Q: The target is the bacterial phosphocarrier protein HPr: MEKLTVTVKTKSGLHARPASMLVGTSKNFSSNITLQKHNKSANGKSIMSVLGIAAKNGDSIEIVAEGTDEAAAIQALKELFEEKLILE

The starting design is a 72-residue minibinder: SREERRRLRRLKRRVEIVERMAERRGIEEDSDFGLVFRMFKEEVESADSLSEDKLETAEEIFEDNLRTVLSQ

The predicted pose of the binder on its target:
């Protein structure tokens, strides 16, 4: 099991393109990917689930990956939040 | 429940209508809307049932998508 805590820095929060990029990235891995915000959790491979968490600019999110490729999944999601989404 | 399945069937029909509206309005599949809507549509169409909480979330997402298409 691998974990990562990130801060949502996109102005729209996890909506529209940021949400689609997160789901698309998550689907590249066989690991189970869960986003946790306060008492809500989301399946990182479901656009409905991700949008339903309603994460906004400034929110902290814990990402949990569990599977054979969990380390690679966490690294990809780290790059997504720290590098790719700041260009949005 | 029977009510939840009925709401899901209605949602599936409404999603098809919004898809055709988006196509007629020329909204590109690789736009921010197109990418999200395609993923959303796939999840709704493949579902056999959704719990009350998931239906509420799905219906809210649908209304946002409808508003976006109508604003185009």
């Amino acid at each position: 099991m691998e974990k990562l805590t990130v801060t949502v820095k996109t102005k729209s929060g996890l909506h529209a393109r940021p949400a689609s990029m997160l789901v698309g990235t998550s689907k590249n891995f066989s690991s189970n990917i869960t986003l946790q915000k306060h008492n809500k959790s989301a399946n990182g491979k479901s656009i409905m689930s991700v949008l339903g968490i309603a994460a906004k600019n400034g929110d902290s999110i814990e990402i949990v990956a569990e599977g054979t490729d969990e380390a690679a999944a966490i690294q990809a999601l780290k790059e997504l939040f720290e590098e790719k989404l700041i260009l949005e | 429940s029977r009510e939840e399945r009925r709401r899901l069937r209605r949602l599936k029909r409404r999603v098809e209508i919004v898809e055709r509206m988006a196509e007629r309005r020329g909204i590109e599949e690789d736009s921010d809307f197109g990418l999200v809507f395609r993923m959303f549509k796939e999840e709704v169409e493949s579902a056999d049932s959704l719990s009350e909480d998931k239906l509420e979330t799905a219906e809210e997402i649908f209304e946002d998508n409808l508003r976006t298409v109508l604003s185009q």

Where do they meet?

A: Mostly along the binder's second and third helices. Binder V36, M39, F40 and I61 cover a largely nonpolar patch formed by target A16, S20, V23, I47, M48 and L51. Binder E43 hydrogen-bonds to target S46 and the backbone of I47 and M48, while binder D30 and D32 engage target R17. Every structure and binding verdict here is predicted from a modeled interface, not measured.

Q: The first candidate has L to E at position 35, A to Q at 58 and D to P at 64. How does it fare?

A: L35 grazes target R17 and S20, A58 grazes M48, and D64 has no lasting contact. Predicted binding is far weaker, so the starting design remains the parent, the one being built on. E35 forms a salt bridge with target R17 and meets S20, while Q58 and P64 make no stable contact. Proline may disrupt the third helix, but the effects aren't separated.

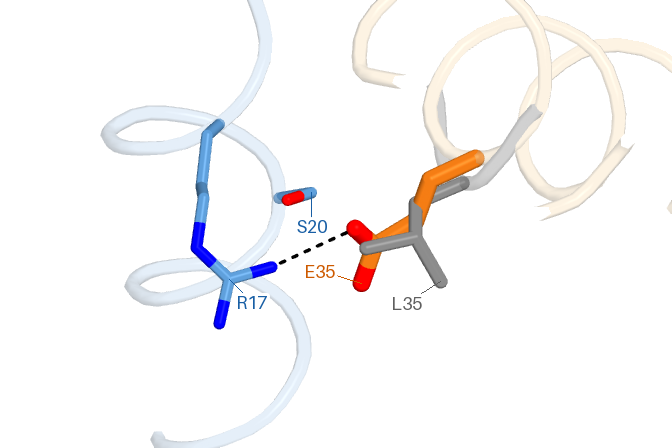
L to E at position 35, with the old side chain gray, the new one orange, and target R17 and S20 blue. Here and below, any dashes link polar atoms that lie close in one sampled model; the discussion ignores those that don't recur across predictions.

Q: What about A to M at position 58 alone?

A: The alanine just brushes target M48. This candidate comes out far behind in the prediction, with no reliable bound arrangement. The position may have room only for a small side chain, which would also fit the glutamine result.

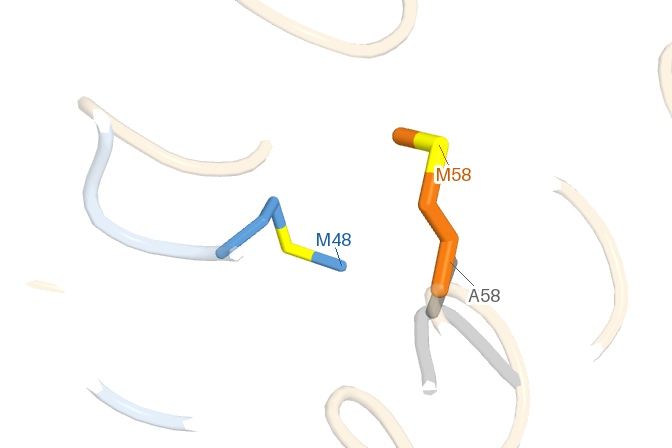
A to M at position 58, beside target M48.

Q: And V to L at position 36?

A: V36 rests against target A16. The prediction is about level, and the parent stays. Leucine also reaches target L51, without evident benefit.

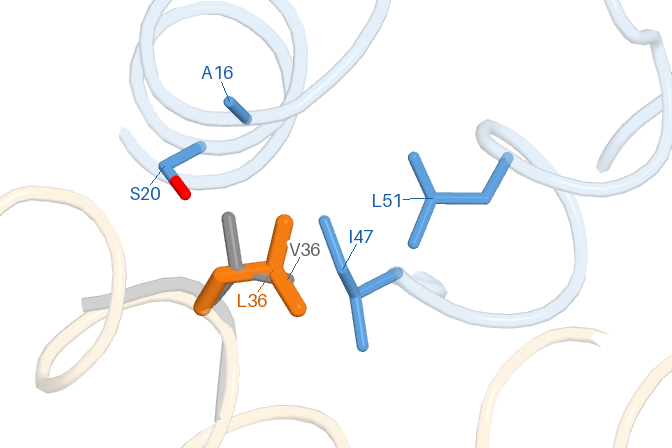
V to L at position 36, with target A16, S20, I47 and L51.

Q: What does K to M at position 54 do?

A: K54, in the third helix, has no consistent target contact. Predicted binding is stronger, and this candidate becomes the parent. M54 lies against target M48, so trading a charged tip for a nonpolar one probably helps bury that methionine.

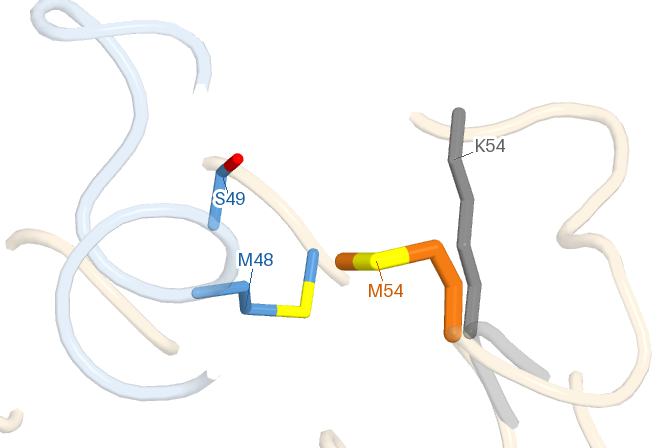
K to M at position 54, near target M48 and S49.

Q: How about L to M at position 35, M to L at 39 and N to L at 65?

A: L35 skims target R17 and S20, M39 contacts S20, V23 and I47, and N65 has no regular partner on HPr. The candidate comes out ahead in the prediction, and all three substitutions carry forward. M35 sits more fully against target R17 and S20, L39 keeps the same partners, and L65 stays off the interface. Binder E43 loses its hydrogen bond to the M48 backbone. Flexible methionine may fit better at 35, though no single substitution can take the credit.

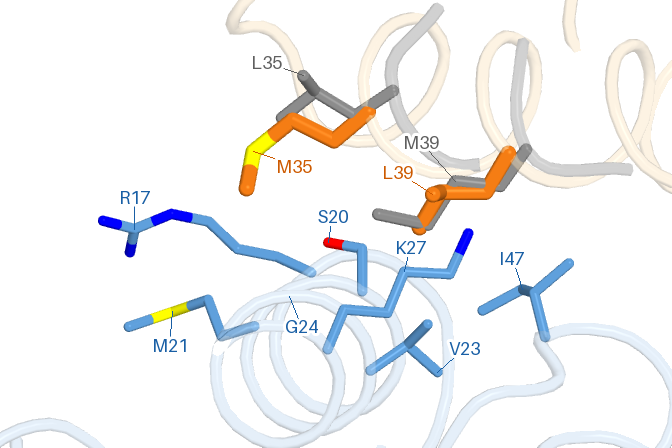
M to L at position 39 and L to M at 35, with target residues including R17, S20, V23 and I47.

Q: What does V to L at position 36 do in this parent?

A: Valine still touches target A16. Predicted binding hardly moves, so valine stays. Leucine trades A16 for target I47, and binder E43 regains its bond to the M48 backbone, apparently an even exchange.

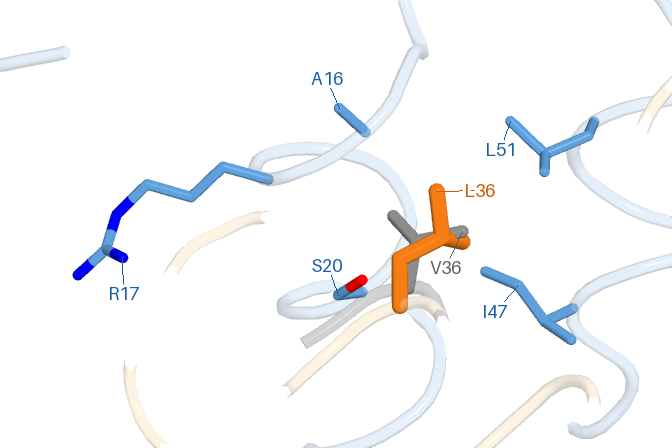
V to L at position 36, among target A16, R17, S20, I47 and L51.

Q: And E to Q at position 43?

A: E43 nestles against target S46, I47 and M48, hydrogen-bonding to S46 and the I47 backbone. The candidate falls behind in the prediction. Glutamine keeps those bonds and adds one to the M48 backbone, though it loses packing against I47. The missing charge is a likely cause, since backbone NH groups at the start of a helix favor a carboxylate.

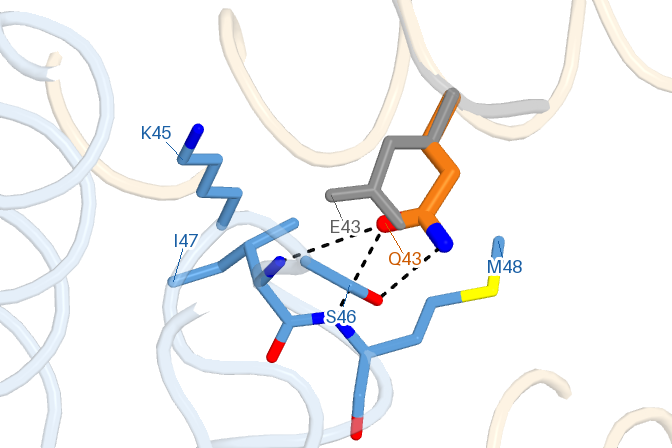
E to Q at position 43, with target K45, S46, I47 and M48.

Q: What comes of R to G at position 14, V to L at 36 and D to G at 64?

A: R14 makes no sustained contact, V36 meets target A16, and D64 now brushes target H15. The prediction is essentially unchanged, and none is kept. Neither glycine engages HPr, L36 shifts to target I47, and binder L39 reaches K27. Glycine usually destabilizes helices, but no net cost shows here.

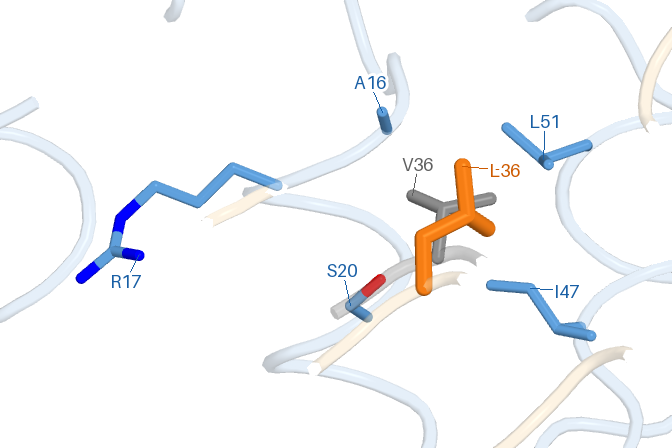
V to L at position 36, shown with target A16, R17, S20, I47 and L51.

Q: How about M to H at position 35, F to W at 40 and E to M at 43?

A: M35 contacts target R17 and S20, F40 leans on M48, and E43 bonds to S46 and the I47 backbone. Predicted binding is much weaker, and the binder cannot be placed with confidence. Losing the carboxylate plausibly contributes, as may the polar histidine or bulky tryptophan.

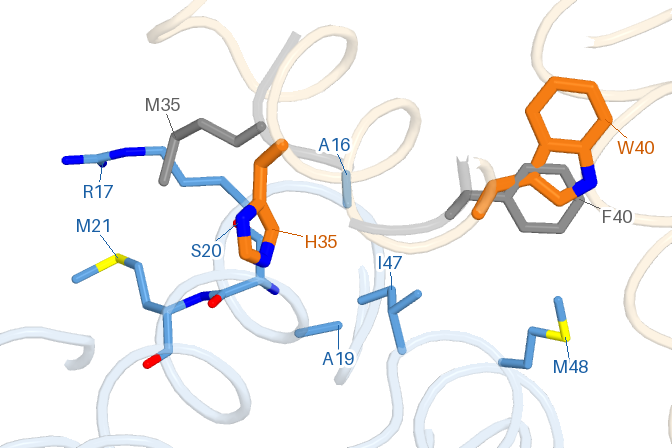
M to H at position 35 and F to W at 40, overlaid on the parent's pose, with target residues including R17, S20, I47 and M48.

Q: And S to A at position 71?

A: S71, near the binder's C-terminus, has no persistent target contact. The prediction is a tie, leaving the parent in place. Alanine doesn't engage HPr either, which probably explains it.

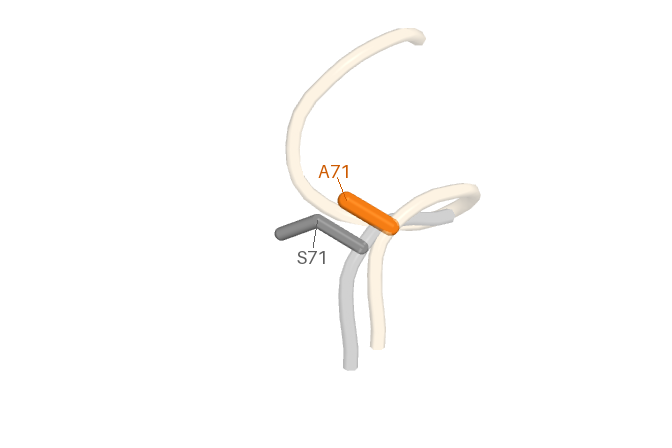
S to A at position 71, with no target residue near enough to draw.

Q: What happens with E to D at position 43?

A: Glutamate holds the target stretch from S46 to M48. Predicted binding is about the same, and E43 stays. Aspartate bonds to S46 and the backbone of I47 and M48, while binder L39 picks up target K27 and binder M54 picks up S49. Like glutamine, it loses packing against I47, so their different outcomes suggest that charge matters more than length.

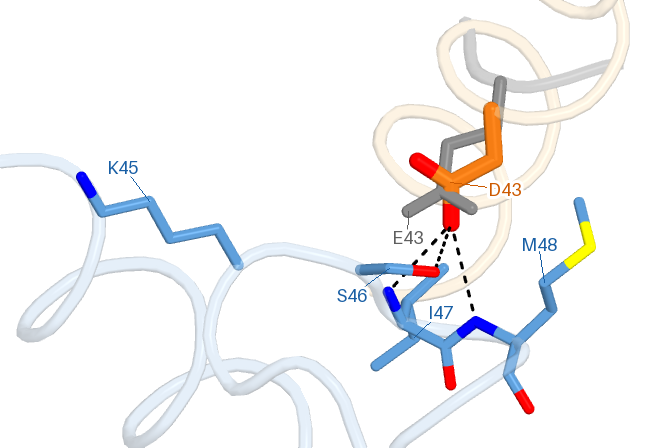
E to D at position 43, with target K45, S46, I47 and M48.

Q: What about E to R at position 3, E to H at 43 and E to R at 60?

A: Only E43 engages the target steadily, at S46, I47 and M48. This candidate lands far behind in the prediction, without a trustworthy docking. Removing the acid at 43 is a likely factor, though the overall shift toward positive charge could also matter.

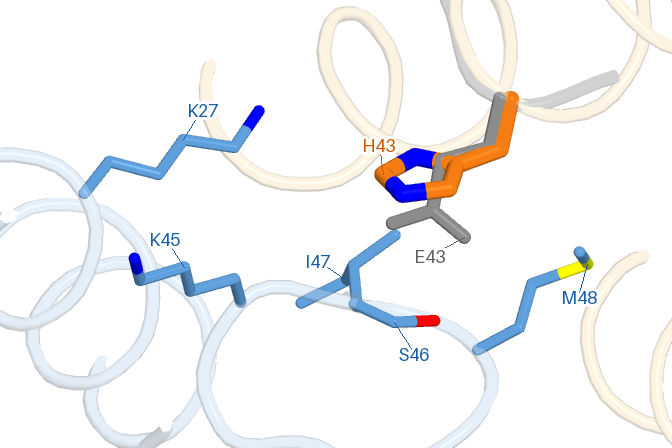
E to H at position 43, near target K27, K45, S46, I47 and M48.

Q: And F to S at position 40?

A: The ring lies against target M48. Predicted binding is weaker. Serine still contacts M48 and binder M54 gains target S49, but binder L39 loses V23. A small polar side chain probably covers the methionine less well than phenylalanine does.

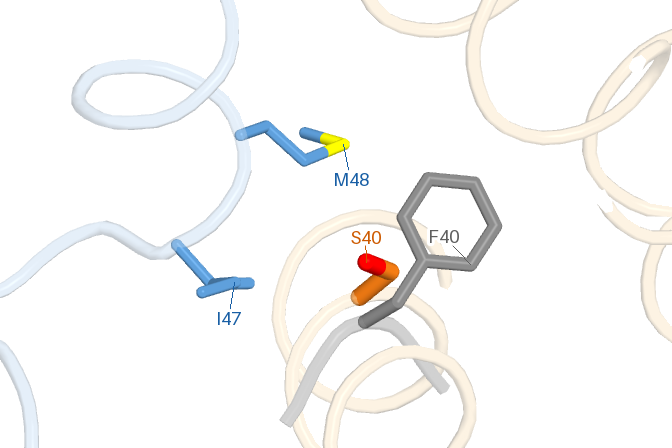
F to S at position 40, beside target I47 and M48.

Q: How does V to T at position 44 compare?

A: V44 only grazes target M48. The candidate draws level in the prediction and isn't kept. Threonine has a similar shape and the same faint contact, so this edge position seems to tolerate a hydroxyl.

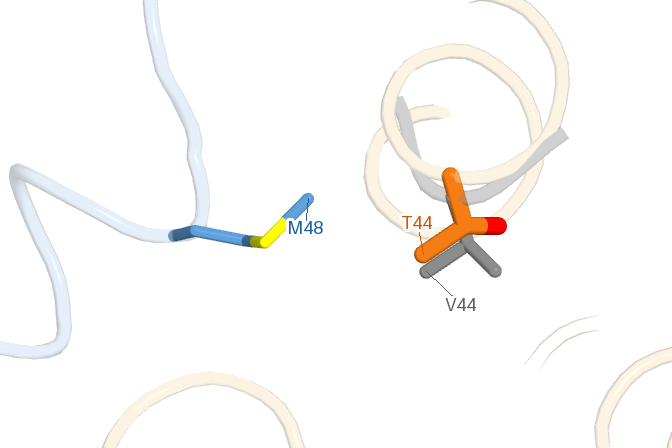
V to T at position 44, with target M48.

Q: What about L to F at position 39, E to F at 43 and I to F at 61?

A: L39 covers target S20, V23 and I47, E43 bonds to S46 and the I47 backbone, and I61 meets M48 and L51. Predicted binding is far weaker, and no dependable complex emerges. The rings may crowd the interface, and phenylalanine cannot replace glutamate's hydrogen bonds, but each substitution's share is unknown.

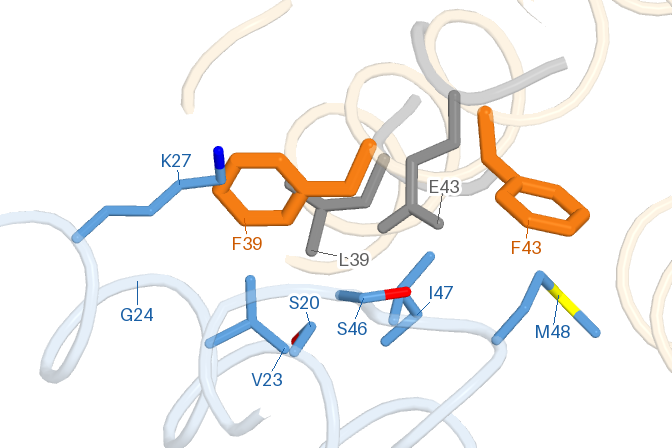
L to F at position 39 and E to F at 43, with target residues including S20, V23, S46, I47 and M48.

Q: And R to A at position 5, V to L at 36 and E to M at 45?

A: R5 and E45 lack stable target contacts, and V36 sits on target A16. Little changes in the prediction, so the parent stands. A5 and M45 remain uninvolved, L36 touches target A16 and I47, and binder E43 recovers its bond to the M48 backbone. The contacts don't explain why these additions bring no gain.

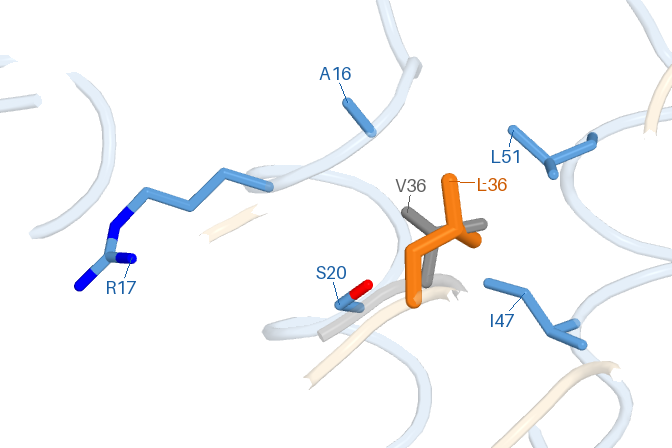
V to L at position 36, alongside target A16, R17, S20, I47 and L51.

Q: What does L to M at position 39 do?

A: Leucine contacts target S20, V23 and I47. Restoring methionine leaves predicted binding about equal, and L39 stays. Methionine has the same partners, and binder E43 again bonds to the M48 backbone. This suggests that the earlier joint gain owes more to position 35 or 65.

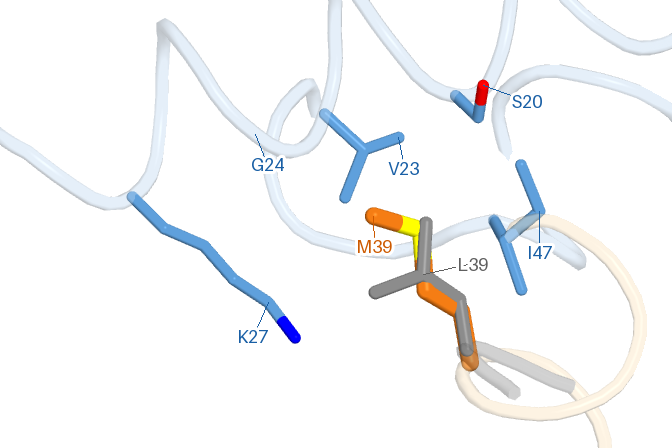
L to M at position 39, with target S20, V23, G24, K27 and I47.

Q: Which design is best overall?

A: The one with L to M at position 35, M to L at 39, K to M at 54 and N to L at 65: SREERRRLRRLKRRVEIVERMAERRGIEEDSDFGMVFRLFKEEVESADSLSEDMLETAEEIFEDLLRTVLSQ

It comes out far ahead of the start in the prediction, with a confidently modeled interface.

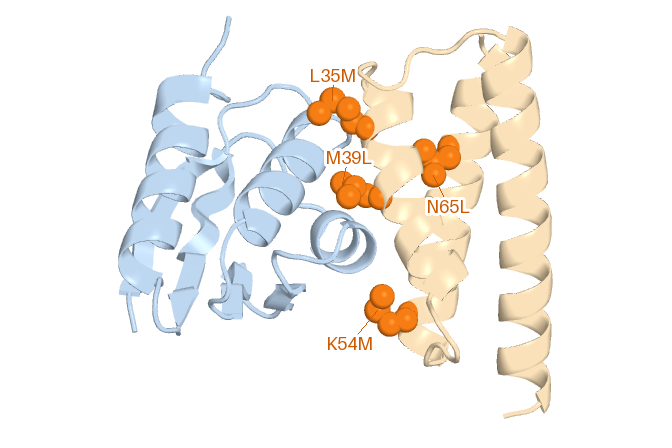
The final complex, with the target pale blue, the binder pale orange, and side chains that differ from the start as orange spheres.

Q: So what does HPr want from a binder?

A: The predictions favor nonpolar cover around target M48, supplied by binder F40, M54 and I61, with I61 also reaching L51. Beside it, they favor an acid at binder position 43, either glutamate or aspartate, to accept hydrogen bonds from target S46 and the neighboring backbone.

Medium-sized nonpolar side chains suit the rest of the patch: leucine or methionine at 39 against target S20, V23 and I47, valine or leucine at 36 near A16, and possibly methionine at 35 along R17 and S20. At the rim, binder D32 lies against target R17, and binder E42 forms a salt bridge with target K27.

The predictions argue against neutralizing position 43, shrinking 40 to a small polar residue, or enlarging the alanine at 58. A helix proline and several added aromatic rings are also suspect, though they appear only in combinations. An extra contact alone does not guarantee stronger predicted binding.